Scientist: The target is a DNA-binding transcriptional MerR regulator, possibly one domain of it. Its sequence: MRIGELATRTGASVRSIRYYESQGLLEANRTSSGQRVFDARAVERVALIRRLLDAGLGSRAILDVLPCLTDPTLRTPYLARRLGEERARILAEADQLTRTAAALERVIVDLAAVPEKIPSDRQGIEP
The starting binder, a nanobody: DVQLQASGGGSVQAGGSLRLSCVASQNVFSGAYTGWYRQVPGSQRERVALIFRDFTDYAGSVEGRFTISRDNAKNSIYLQMNNLKPEDSAVYYCRAYTYHDYWGQGTQVTVSS

Predicted starting complex, target first:
Amino acid sequence: MRIGELATRTGASVRSIRYYESQGLLEANRTSSGQRVFDARAVERVALIRRLLDAGLGSRAILDVLPCLTDPTLRTPYLARRLGEERARILAEADQLTRTAAALERVIVDLAAVPEKIPSDRQGIEP
Amino acid sequence: DVQLQASGGGSVQAGGSLRLSCVASQNVFSGAYTGWYRQVPGSQRERVALIFRDFTDYAGSVEGRFTISRDNAKNSIYLQMNNLKPEDSAVYYCRAYTYHDYWGQGTQVTVSS
């Protein structure tokens, strides 16, 4: 199938499919006229790539993981450690974003505060 | 278009050693899940050893006796097999898996008691 059909069948954009190819995640064959064609396996492979991107994996991590998802004989403790490291990185980023949001909230609160005036002639200023 | 050529098999007495080699026609091992599998007639192929990046893994039945290694400059992988047992007799296949799945033609290992 050509890239336009692959895009339609997967819901991915043509730009995304070209990106996956540029990262080595997907390969195209060439016709006699030099046009890109993808085999039927490309539909499932694009779906897997999109799921892994949605899980926050970068292209390099996806390259390492994809073979193990398609062939159980490649699965090792290495894969579990690698995915655990990625999850830990994502959690650390989420914690940092949470702290950043809390810091901004304090700024918003400070900007919303209106100073009280103390009248110059007021008696019995409360301690 | 990529070809894997396995060699180094043969007959050996129990307790002996053999070194298997697998040469690729192109540089495919440096980024691949790469390994050795073995098959006894009537059984499925089973993974014996795997190397990926700096990580190695072995089947329990061969751990401590077999060592996989990779030489990217020679487009080759190796399996050093020590303290061989009759149970290790099989056809041994090398494999490289990335986007494509490449297998060698196999090399016979026969261990006599």
């Amino acid at each position: 199938m050509r890239i336009g059909e692959l895009a339609t069948r997967t819901g991915a954009s043509v730009r995304s499919i070209r990106y996956y190819e540029s990262q080595g995640l997907l390969e195209a064959n060439r016709t006699s006229s030099g046009q890109r064609v993808f085999d039927a396996r490309a539909v499932e492979r694009v779906a897997l790539i999109r799921r892994l991107l949605d899980a926050g994996l970068g292209s390099r991590a996806i390259l390492d993981v994809l073979p193990c998802l398609t062939d159980p004989t490649l699965r090792t403790p290495y894969l579990a450690r690698r995915l655990g490291e990625e999850r830990a990185r994502i959690l650390a980023e989420a914690d940092q974003l949470t702290r950043t949001a809390a810091a901004l909230e304090r700024v918003i609160v400070d900007l919303a505060a209106v100073p009280e005036k103390i009248p110059s002639d007021r008696q019995g200023i409360e301690p | 278009d990529v070809q894997l050529q396995a060699s180094g098999g043969g007959s050996v007495q129990a307790g002996g050693s053999l070194r298997l080699s697998c040469v690729a026609s192109q540089n495919v091992f440096s980024g691949a899940y790469t390994g050795w599998y073995r098959q006894v007639p009537g059984s499925q192929r089973e993974r014996v050893a795997l190397i990926f990046r700096d990580f190695t893994d072995y089947a329990g039945s061969v751990e401590g006796r077999f060592t996989i290694s990779r030489d990217n400059a020679k487009n080759s992988i190796y399996l050093q097999m020590n303290n061989l047992k009759p149970e290790d007799s099989a056809v041994y296949y090398c494999r490289a898996y990335t986007y494509h799945d490449y297998w060698g033609q196999g090399t016979q290992v026969t261990v006599s008691s």
Structures and binding outcomes alike are computed by models here, not measured, so experiments could show something different.

Round one is Tyr33→Trp, counting straight along the chain. Tyr33 sits in CDR1, hydrogen-bonds to the backbone of the target's Asp64, and rests against the target's Asp64, Pro67, Cys68 and Leu74. Is the Tyr33→Trp variant predicted to bind the target less well than the starting design?

Colleague: No; better binding is anticipated, so Trp33 is carried forward. It keeps the hydrogen bond to the Asp64 backbone and the contacts with Pro67, Cys68 and Leu74, and adds the target's Tyr78. The likely reason is size: a larger aromatic surface covers more of this mostly nonpolar patch.

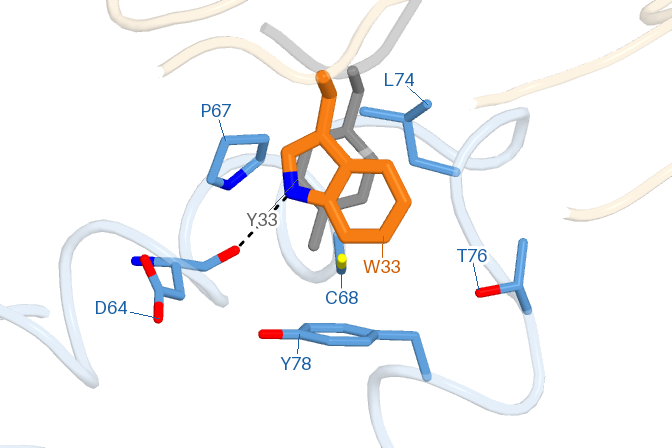
Tyr33→Trp, with the old side chain in gray, the new one in orange and the target's Asp64, Pro67, Cys68, Leu74, Thr76 and Tyr78 in blue. These views use one predicted model apiece and draw its polar contacts as dashes; a bond that most other predictions lack is treated as absent in the text.

Scientist: Round two combines Arg53→Ser in CDR2 with Tyr99→Trp and His100→Lys in CDR3. Arg53 forms a salt bridge with the target's Asp64. Tyr99 lies against the target's Leu26, Glu27 and Arg45 and hydrogen-bonds to the Glu27 backbone, while His100 touches and hydrogen-bonds to Glu27. Does the combination raise, lower, or preserve predicted binding to the target?

Colleague: It is predicted to lower it, so the running best stays. Ser53 has no steady contact with the target. Trp99 reaches Leu25 and Leu66 as well and hydrogen-bonds to the Gly24 backbone, and Lys100 still touches Glu27. The binder's Asp54 even gains a salt bridge with the target's Arg81. Uncharged Ser cannot replace the Arg53 salt bridge, which may contribute, but the three substitutions are not separated.

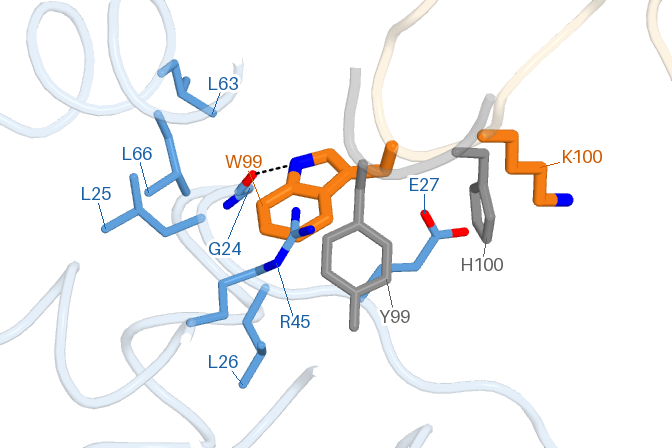
Tyr99→Trp and His100→Lys, beside the target's Gly24, Leu25, Leu26, Glu27, Arg45, Leu63 and Leu66.

Scientist: Round three stays in CDR3: Tyr97→Ile, Thr98→Tyr and His100→Asn. Tyr97 rests against the target's Pro67 and Leu74 and hydrogen-bonds to Thr70. Thr98 only grazes Pro67, and His100 still holds Glu27. Is this variant predicted to strengthen or weaken binding to the target?

Colleague: Predicted to strengthen it, so all three are carried forward. Ile97 keeps only Leu74, and Tyr98 makes slight contact with Glu27. Asn100 hydrogen-bonds to both Glu27 and Arg41 of the target. The unchanged Tyr99 now hydrogen-bonds to the target's Asp39, and its backbone does so to Arg41. The added polar contacts may outweigh what Tyr97 gave up, though no single substitution can take the credit.

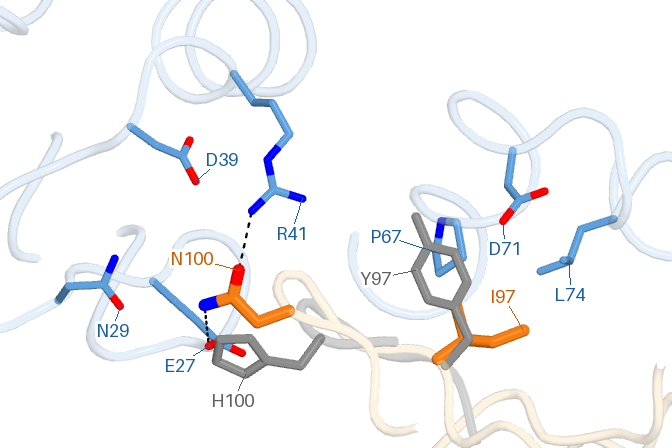
Tyr97→Ile and His100→Asn, with the target's Glu27, Asn29, Asp39, Arg41, Pro67, Asp71 and Leu74.

Scientist: Round four changes CDR2: Leu50→Phe, Arg53→Gln and Phe55→Tyr. Leu50 touches the target's Leu74. Arg53 pairs with Asp64, though it also lies near the like-charged Arg60, and Phe55 rests on Thr76 and Tyr78. Is this variant predicted to bind the target less well than the running best?

Colleague: Yes, the prediction is for much weaker binding. The model finds no reliable placement for the variant, so there are no new contacts to read. Gln53 lacks the charge to pair with Asp64, one possible factor, but the round cannot say which substitution does the harm.

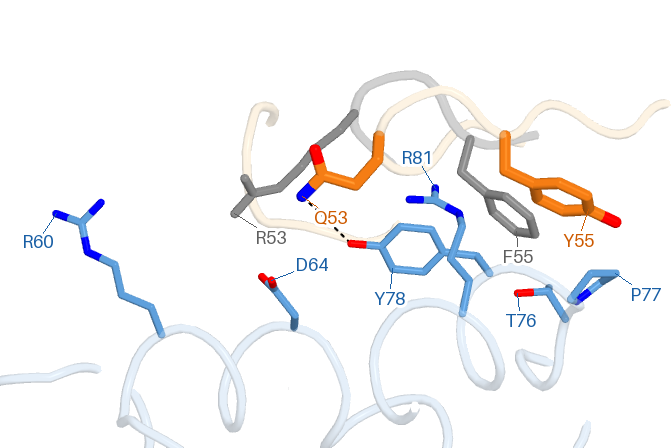
Phe55→Tyr and Arg53→Gln, near the target's Arg60, Asp64, Thr76, Pro77, Tyr78 and Arg81.

Scientist: Round five is Asp57→Glu alone, in CDR2, where Asp57 touches the target's Thr76. Does it raise, lower, or preserve predicted binding?

Colleague: It is predicted to lower it by a large margin. Glu57 still touches Thr76, but the binder's Arg47 loses its contact with Thr73, and Tyr99 loses its packing against Asp39 and its backbone hydrogen bond to Arg41. The charge is unchanged, so the longer side chain may be the problem. Even so, the contacts don't fully explain so large a drop.

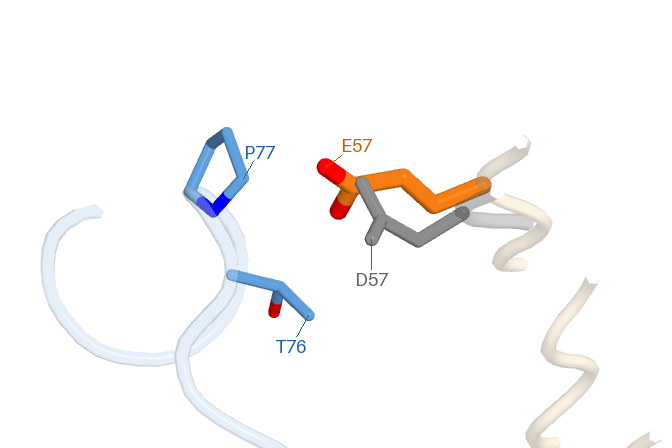
Asp57→Glu, beside the target's Thr76 and Pro77.

Scientist: Round six is Phe55→Glu. In the running best, Phe55 in CDR2 lies against the target's Thr76 and Tyr78. Is the variant predicted to strengthen or weaken binding?

Colleague: Predicted to weaken it greatly. Glu55 keeps Tyr78 and gains a salt bridge with the target's Arg81, but Thr76 is lost. Further off, Arg47 loses its hydrogen bond to the Arg75 backbone, and Tyr99 loses its packing against Asp39 and its backbone hydrogen bond to Arg41. The new salt bridge apparently doesn't make up for the missing aromatic ring.

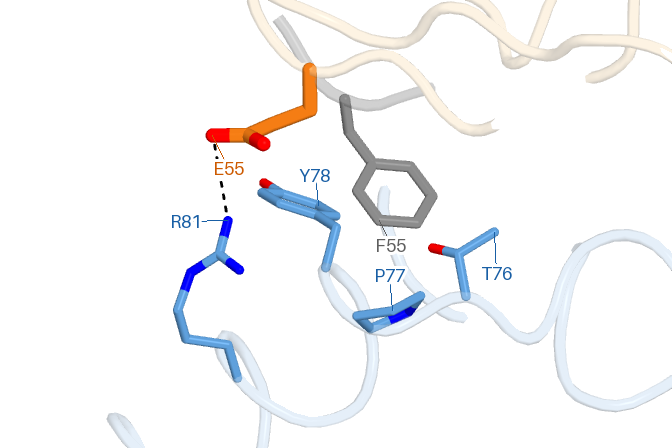
Phe55→Glu, with the target's Thr76, Pro77, Tyr78 and Arg81.

Scientist: Round seven puts Tyr at the same place: Phe55→Tyr, again replacing a ring that touches Thr76 and Tyr78. Is the variant predicted to bind less well than the running best?

Colleague: No, comparable binding is anticipated, and the running best stays as it is. Tyr55 keeps both contacts and adds hydrogen bonds to Thr76 and to the Tyr78 backbone. Keeping the aromatic ring probably preserves the fit, while the extra polar contacts bring no predicted gain. This also makes Phe55→Tyr an unlikely sole culprit in round four.

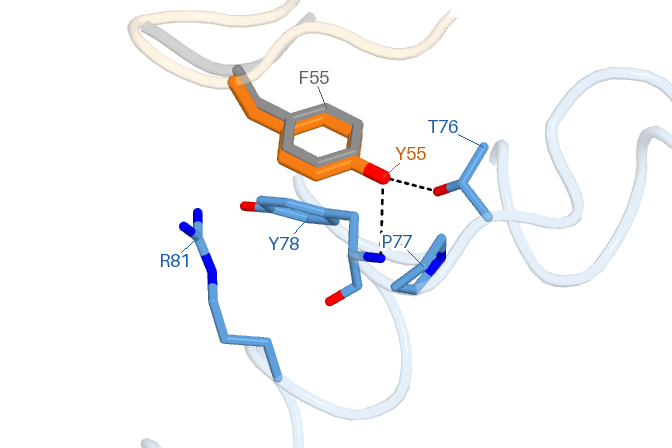
Phe55→Tyr, with the target's Thr76, Pro77, Tyr78 and Arg81.

Scientist: Round eight is Tyr99→Ile in CDR3. Tyr99 now touches the target's Leu26, Glu27, Asp39, Arg41 and Arg45. Its side chain hydrogen-bonds to Asp39 and to the Ala42 backbone, and its own backbone to Arg41. Does the substitution raise, lower, or preserve predicted binding?

Colleague: It is predicted to lower it by a wide margin. Ile99 touches only Gly24, Leu26 and Glu27, all of Tyr99's hydrogen bonds disappear, and neighboring Asn100 loses its bond to Arg41. Ile has neither a ring nor a polar group, so it probably cannot serve this mixed, largely polar surface.

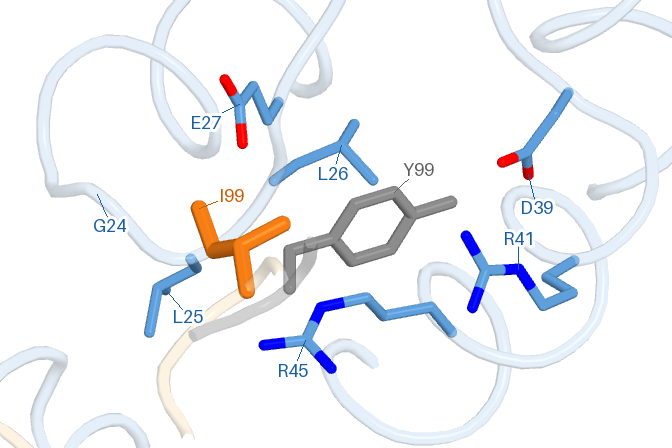
Tyr99→Ile, with the target's Gly24, Leu25, Leu26, Glu27, Asp39, Arg41 and Arg45.

Scientist: Round nine returns to CDR2 with Asp57→Phe, replacing the small acid that touches Thr76. Is the variant predicted to strengthen or weaken binding?

Colleague: Predicted to weaken it, though less severely than Glu did. Phe57 touches Thr76 and gains the target's Pro77, yet Tyr99 loses its hydrogen bond to Asp39 and its packing against Asp39 and Arg41. As with Glu, a bulkier side chain may disturb the fit here.

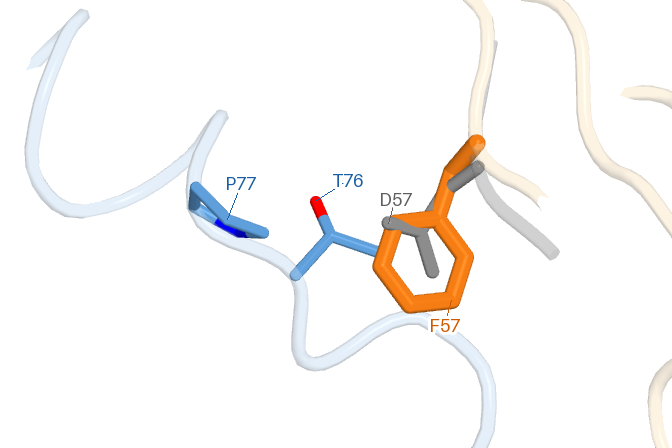
Asp57→Phe, beside the target's Thr76 and Pro77.

Scientist: Round ten joins Leu50→Asp and Arg53→Leu in CDR2 with Ile97→Val in CDR3. Leu50 and Ile97 both touch the target's Leu74, and Arg53 pairs with Asp64. Is this variant predicted to bind less well than the running best?

Colleague: Yes, the prediction is for far weaker binding, and again the model offers no trustworthy placement. Putting a charged Asp where Leu50 meets nonpolar Leu74 is a plausible fault, as is losing Arg53's charge. The round doesn't separate them.

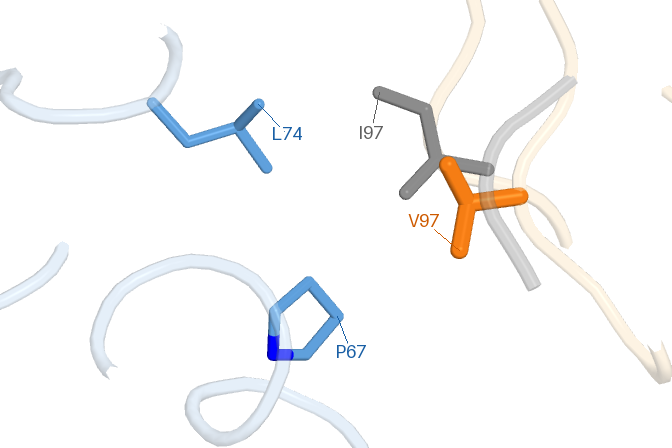
Ile97→Val, laid onto the earlier design's pose, with the target's Pro67 and Leu74.

Scientist: Round eleven is Phe52→Trp and Asp57→Tyr in CDR2, plus Asn100→Ser in CDR3. Phe52 lies against the target's Asp64 and Tyr78, Asp57 touches Thr76, and Asn100 hydrogen-bonds to Glu27 and Arg41. Does the combination raise, lower, or preserve predicted binding?

Colleague: It is predicted to lower it greatly, with no dependable placement. Tyr57 is another bulky replacement for Asp57, which may matter, but the effects of Trp52 and Ser100 cannot be told apart from it.

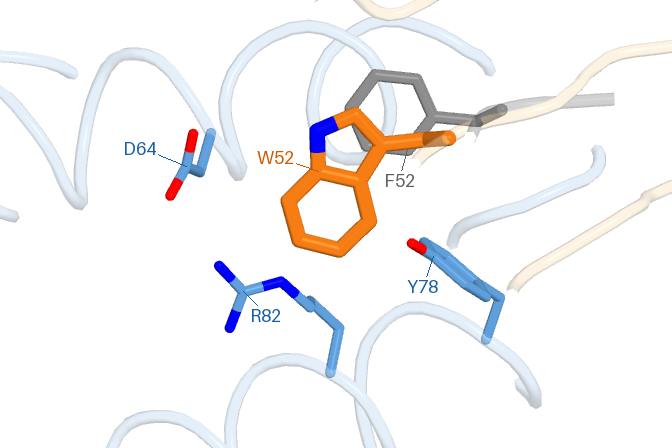
Phe52→Trp, near the target's Asp64, Tyr78 and Arg82.

Scientist: Round twelve is Phe55→Ser, removing the ring that rests on Thr76 and Tyr78. Is it predicted to strengthen or weaken binding?

Colleague: Predicted to weaken it by a large margin. Ser55 still touches Tyr78 but not Thr76. Arg47 loses its hydrogen bond to the Arg75 backbone, and Tyr99 loses the one to Asp39. Ser is probably too small to replace the aromatic surface, in line with the results for Glu and Tyr.

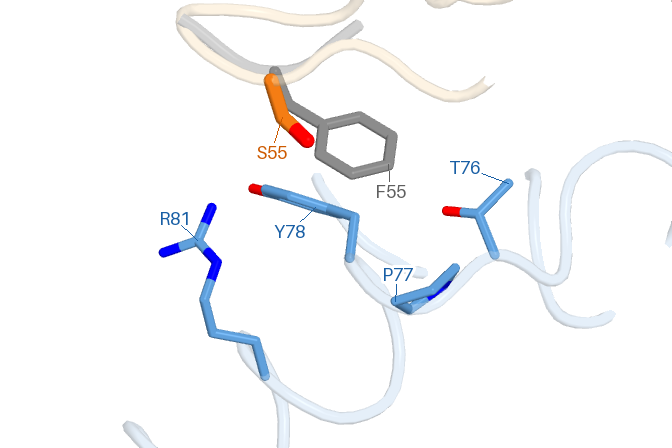
Phe55→Ser, with the target's Thr76, Pro77, Tyr78 and Arg81.

Scientist: Round thirteen combines Phe52→Asn, Arg53→Asn and Tyr99→Asp. Phe52 touches Asp64 and Tyr78, Arg53 pairs with Asp64, and Tyr99 spans the stretch from Leu26 to Arg45 with its hydrogen bonds. Is this variant predicted to bind less well than the running best?

Colleague: Yes, the prediction is for far weaker binding, without a reliable placement. Asp99 would bring negative charge near the target's Glu27 and Asp39, a possible source of repulsion, but three contact residues change at once.

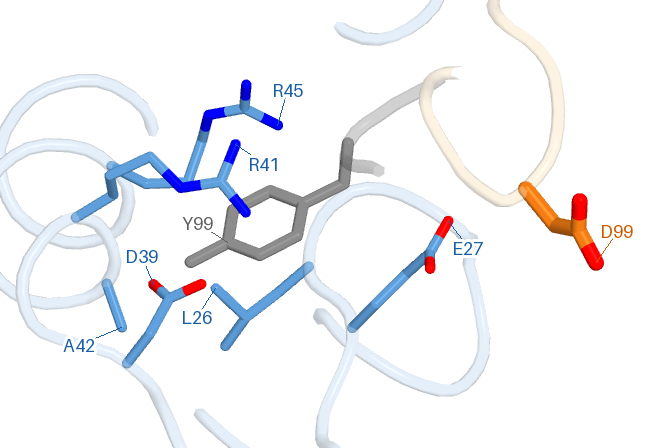
Tyr99→Asp, laid onto the earlier design's pose, with the target's Leu26, Glu27, Asp39, Arg41, Ala42 and Arg45.

Scientist: Round fourteen is Trp33→Phe, Phe52→His and Arg53→Asn. Trp33 holds the Asp64 backbone and touches Pro67, Cys68, Leu74 and Tyr78. Phe52 and Arg53 have the contacts already described. Does this raise, lower, or preserve predicted binding?

Colleague: It is predicted to lower it greatly, and the model cannot place the variant with confidence. Phe33 is smaller than Trp and cannot hydrogen-bond through its side chain, so it may contribute. The shares of the three remain unknown.

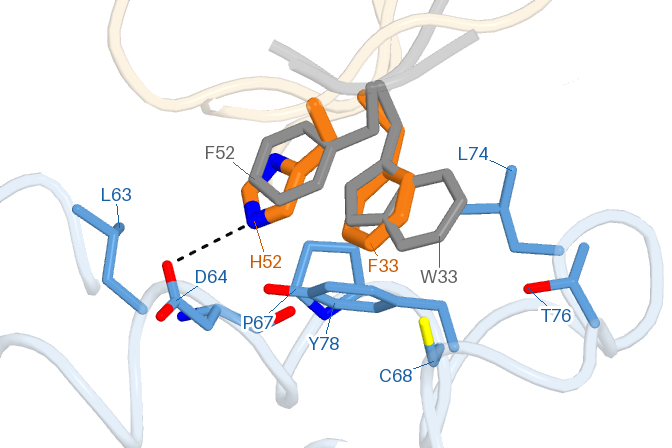
Trp33→Phe and Phe52→His, with the target's Leu63, Asp64, Pro67, Cys68, Leu74, Thr76 and Tyr78.

Scientist: Round fifteen is Phe55→Pro, Asp57→Thr and Ile97→Thr. Phe55 touches Thr76 and Tyr78, Asp57 touches Thr76, and Ile97 touches Leu74. Is the variant predicted to strengthen or weaken binding?

Colleague: Predicted to weaken it greatly. Pro55 keeps only Tyr78, while Thr57 and Thr97 keep their predecessors' contacts. Trp33 loses its hydrogen bond to the Asp64 backbone and its contacts with Cys68 and Tyr78, though it now touches Asp64, and Tyr98 gains Leu63. Losing the ring at 55 is a likely contributor, but not an isolated one.

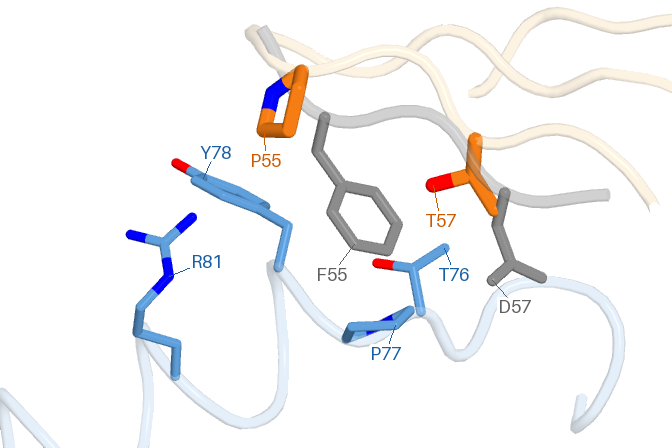
Phe55→Pro and Asp57→Thr, with the target's Thr76, Pro77, Tyr78 and Arg81.

Scientist: Round sixteen is Leu50→Tyr alone, in CDR2, where Leu50 touches the target's Leu74. Is this variant predicted to bind less well than the running best?

Colleague: Yes, the prediction is for far weaker binding, and no dependable placement emerges. The larger, more polar Tyr probably doesn't fit where Leu50 sits. That makes Leu50→Phe a suspect in round four, though not a proven one.

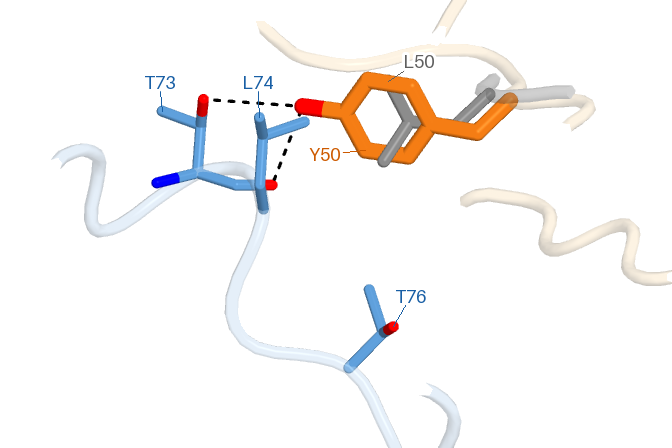
Leu50→Tyr, with the target's Thr73, Leu74 and Thr76.

Scientist: Which design is the overall best, then?

Colleague: The one from round three, carrying Tyr33→Trp, Tyr97→Ile, Thr98→Tyr and His100→Asn. It is predicted to bind far better than the start, with moderate confidence in its modelled interface.
Its sequence: DVQLQASGGGSVQAGGSLRLSCVASQNVFSGAWTGWYRQVPGSQRERVALIFRDFTDYAGSVEGRFTISRDNAKNSIYLQMNNLKPEDSAVYYCRAIYYNDYWGQGTQVTVSS

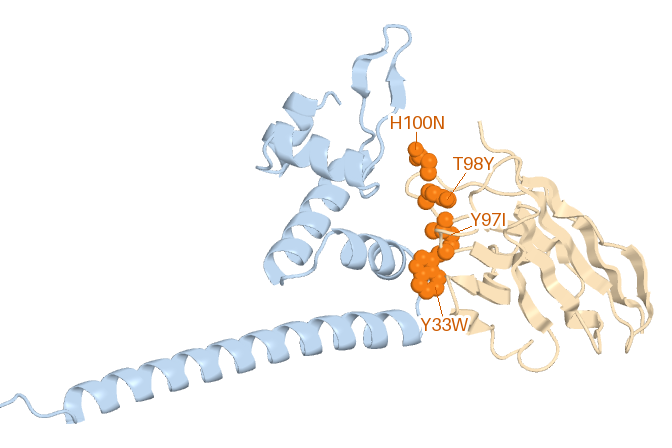
The whole final complex, with the target in pale blue, the binder in pale orange and the side chains that differ from the start as orange spheres.

Scientist: What does this target want from a binder?

Colleague: The predictions favor a broad aromatic at 33, where Trp beats Tyr against Pro67, Cys68, Leu74 and Tyr78. They favor an aromatic at 55: Phe and Tyr come out about equal, while Glu and Ser each carry a large predicted loss. At 99 they favor Tyr, whose ring and hydrogen bonds serve the region from Leu26 to Arg45; Ile alone is predicted to fail badly.

Two positions tolerate little. Leu50 suits Leu74, and Tyr in its place is predicted to be very damaging. Asp57 is best left alone, since both Glu and Phe weaken predicted binding, even while still touching Thr76.

Other lessons are less certain. Ile97, Tyr98 and Asn100 are predicted to help as a set, without separate credit. Phe52 and Arg53 change only in combinations that are predicted to do worse, so keeping the aromatic and the positive charge facing Asp64 is the cautious choice. Tyr37, Arg47 and Arg95 are never varied, but their contacts with Thr73, Arg75 and Asp71 argue for keeping them.

What to avoid is giving up the ring at 55 or 99, adding bulk at 50 or 57, and trusting a new contact by itself: Glu55 gains a salt bridge and Phe57 gains Pro77, yet both variants are predicted to bind less well.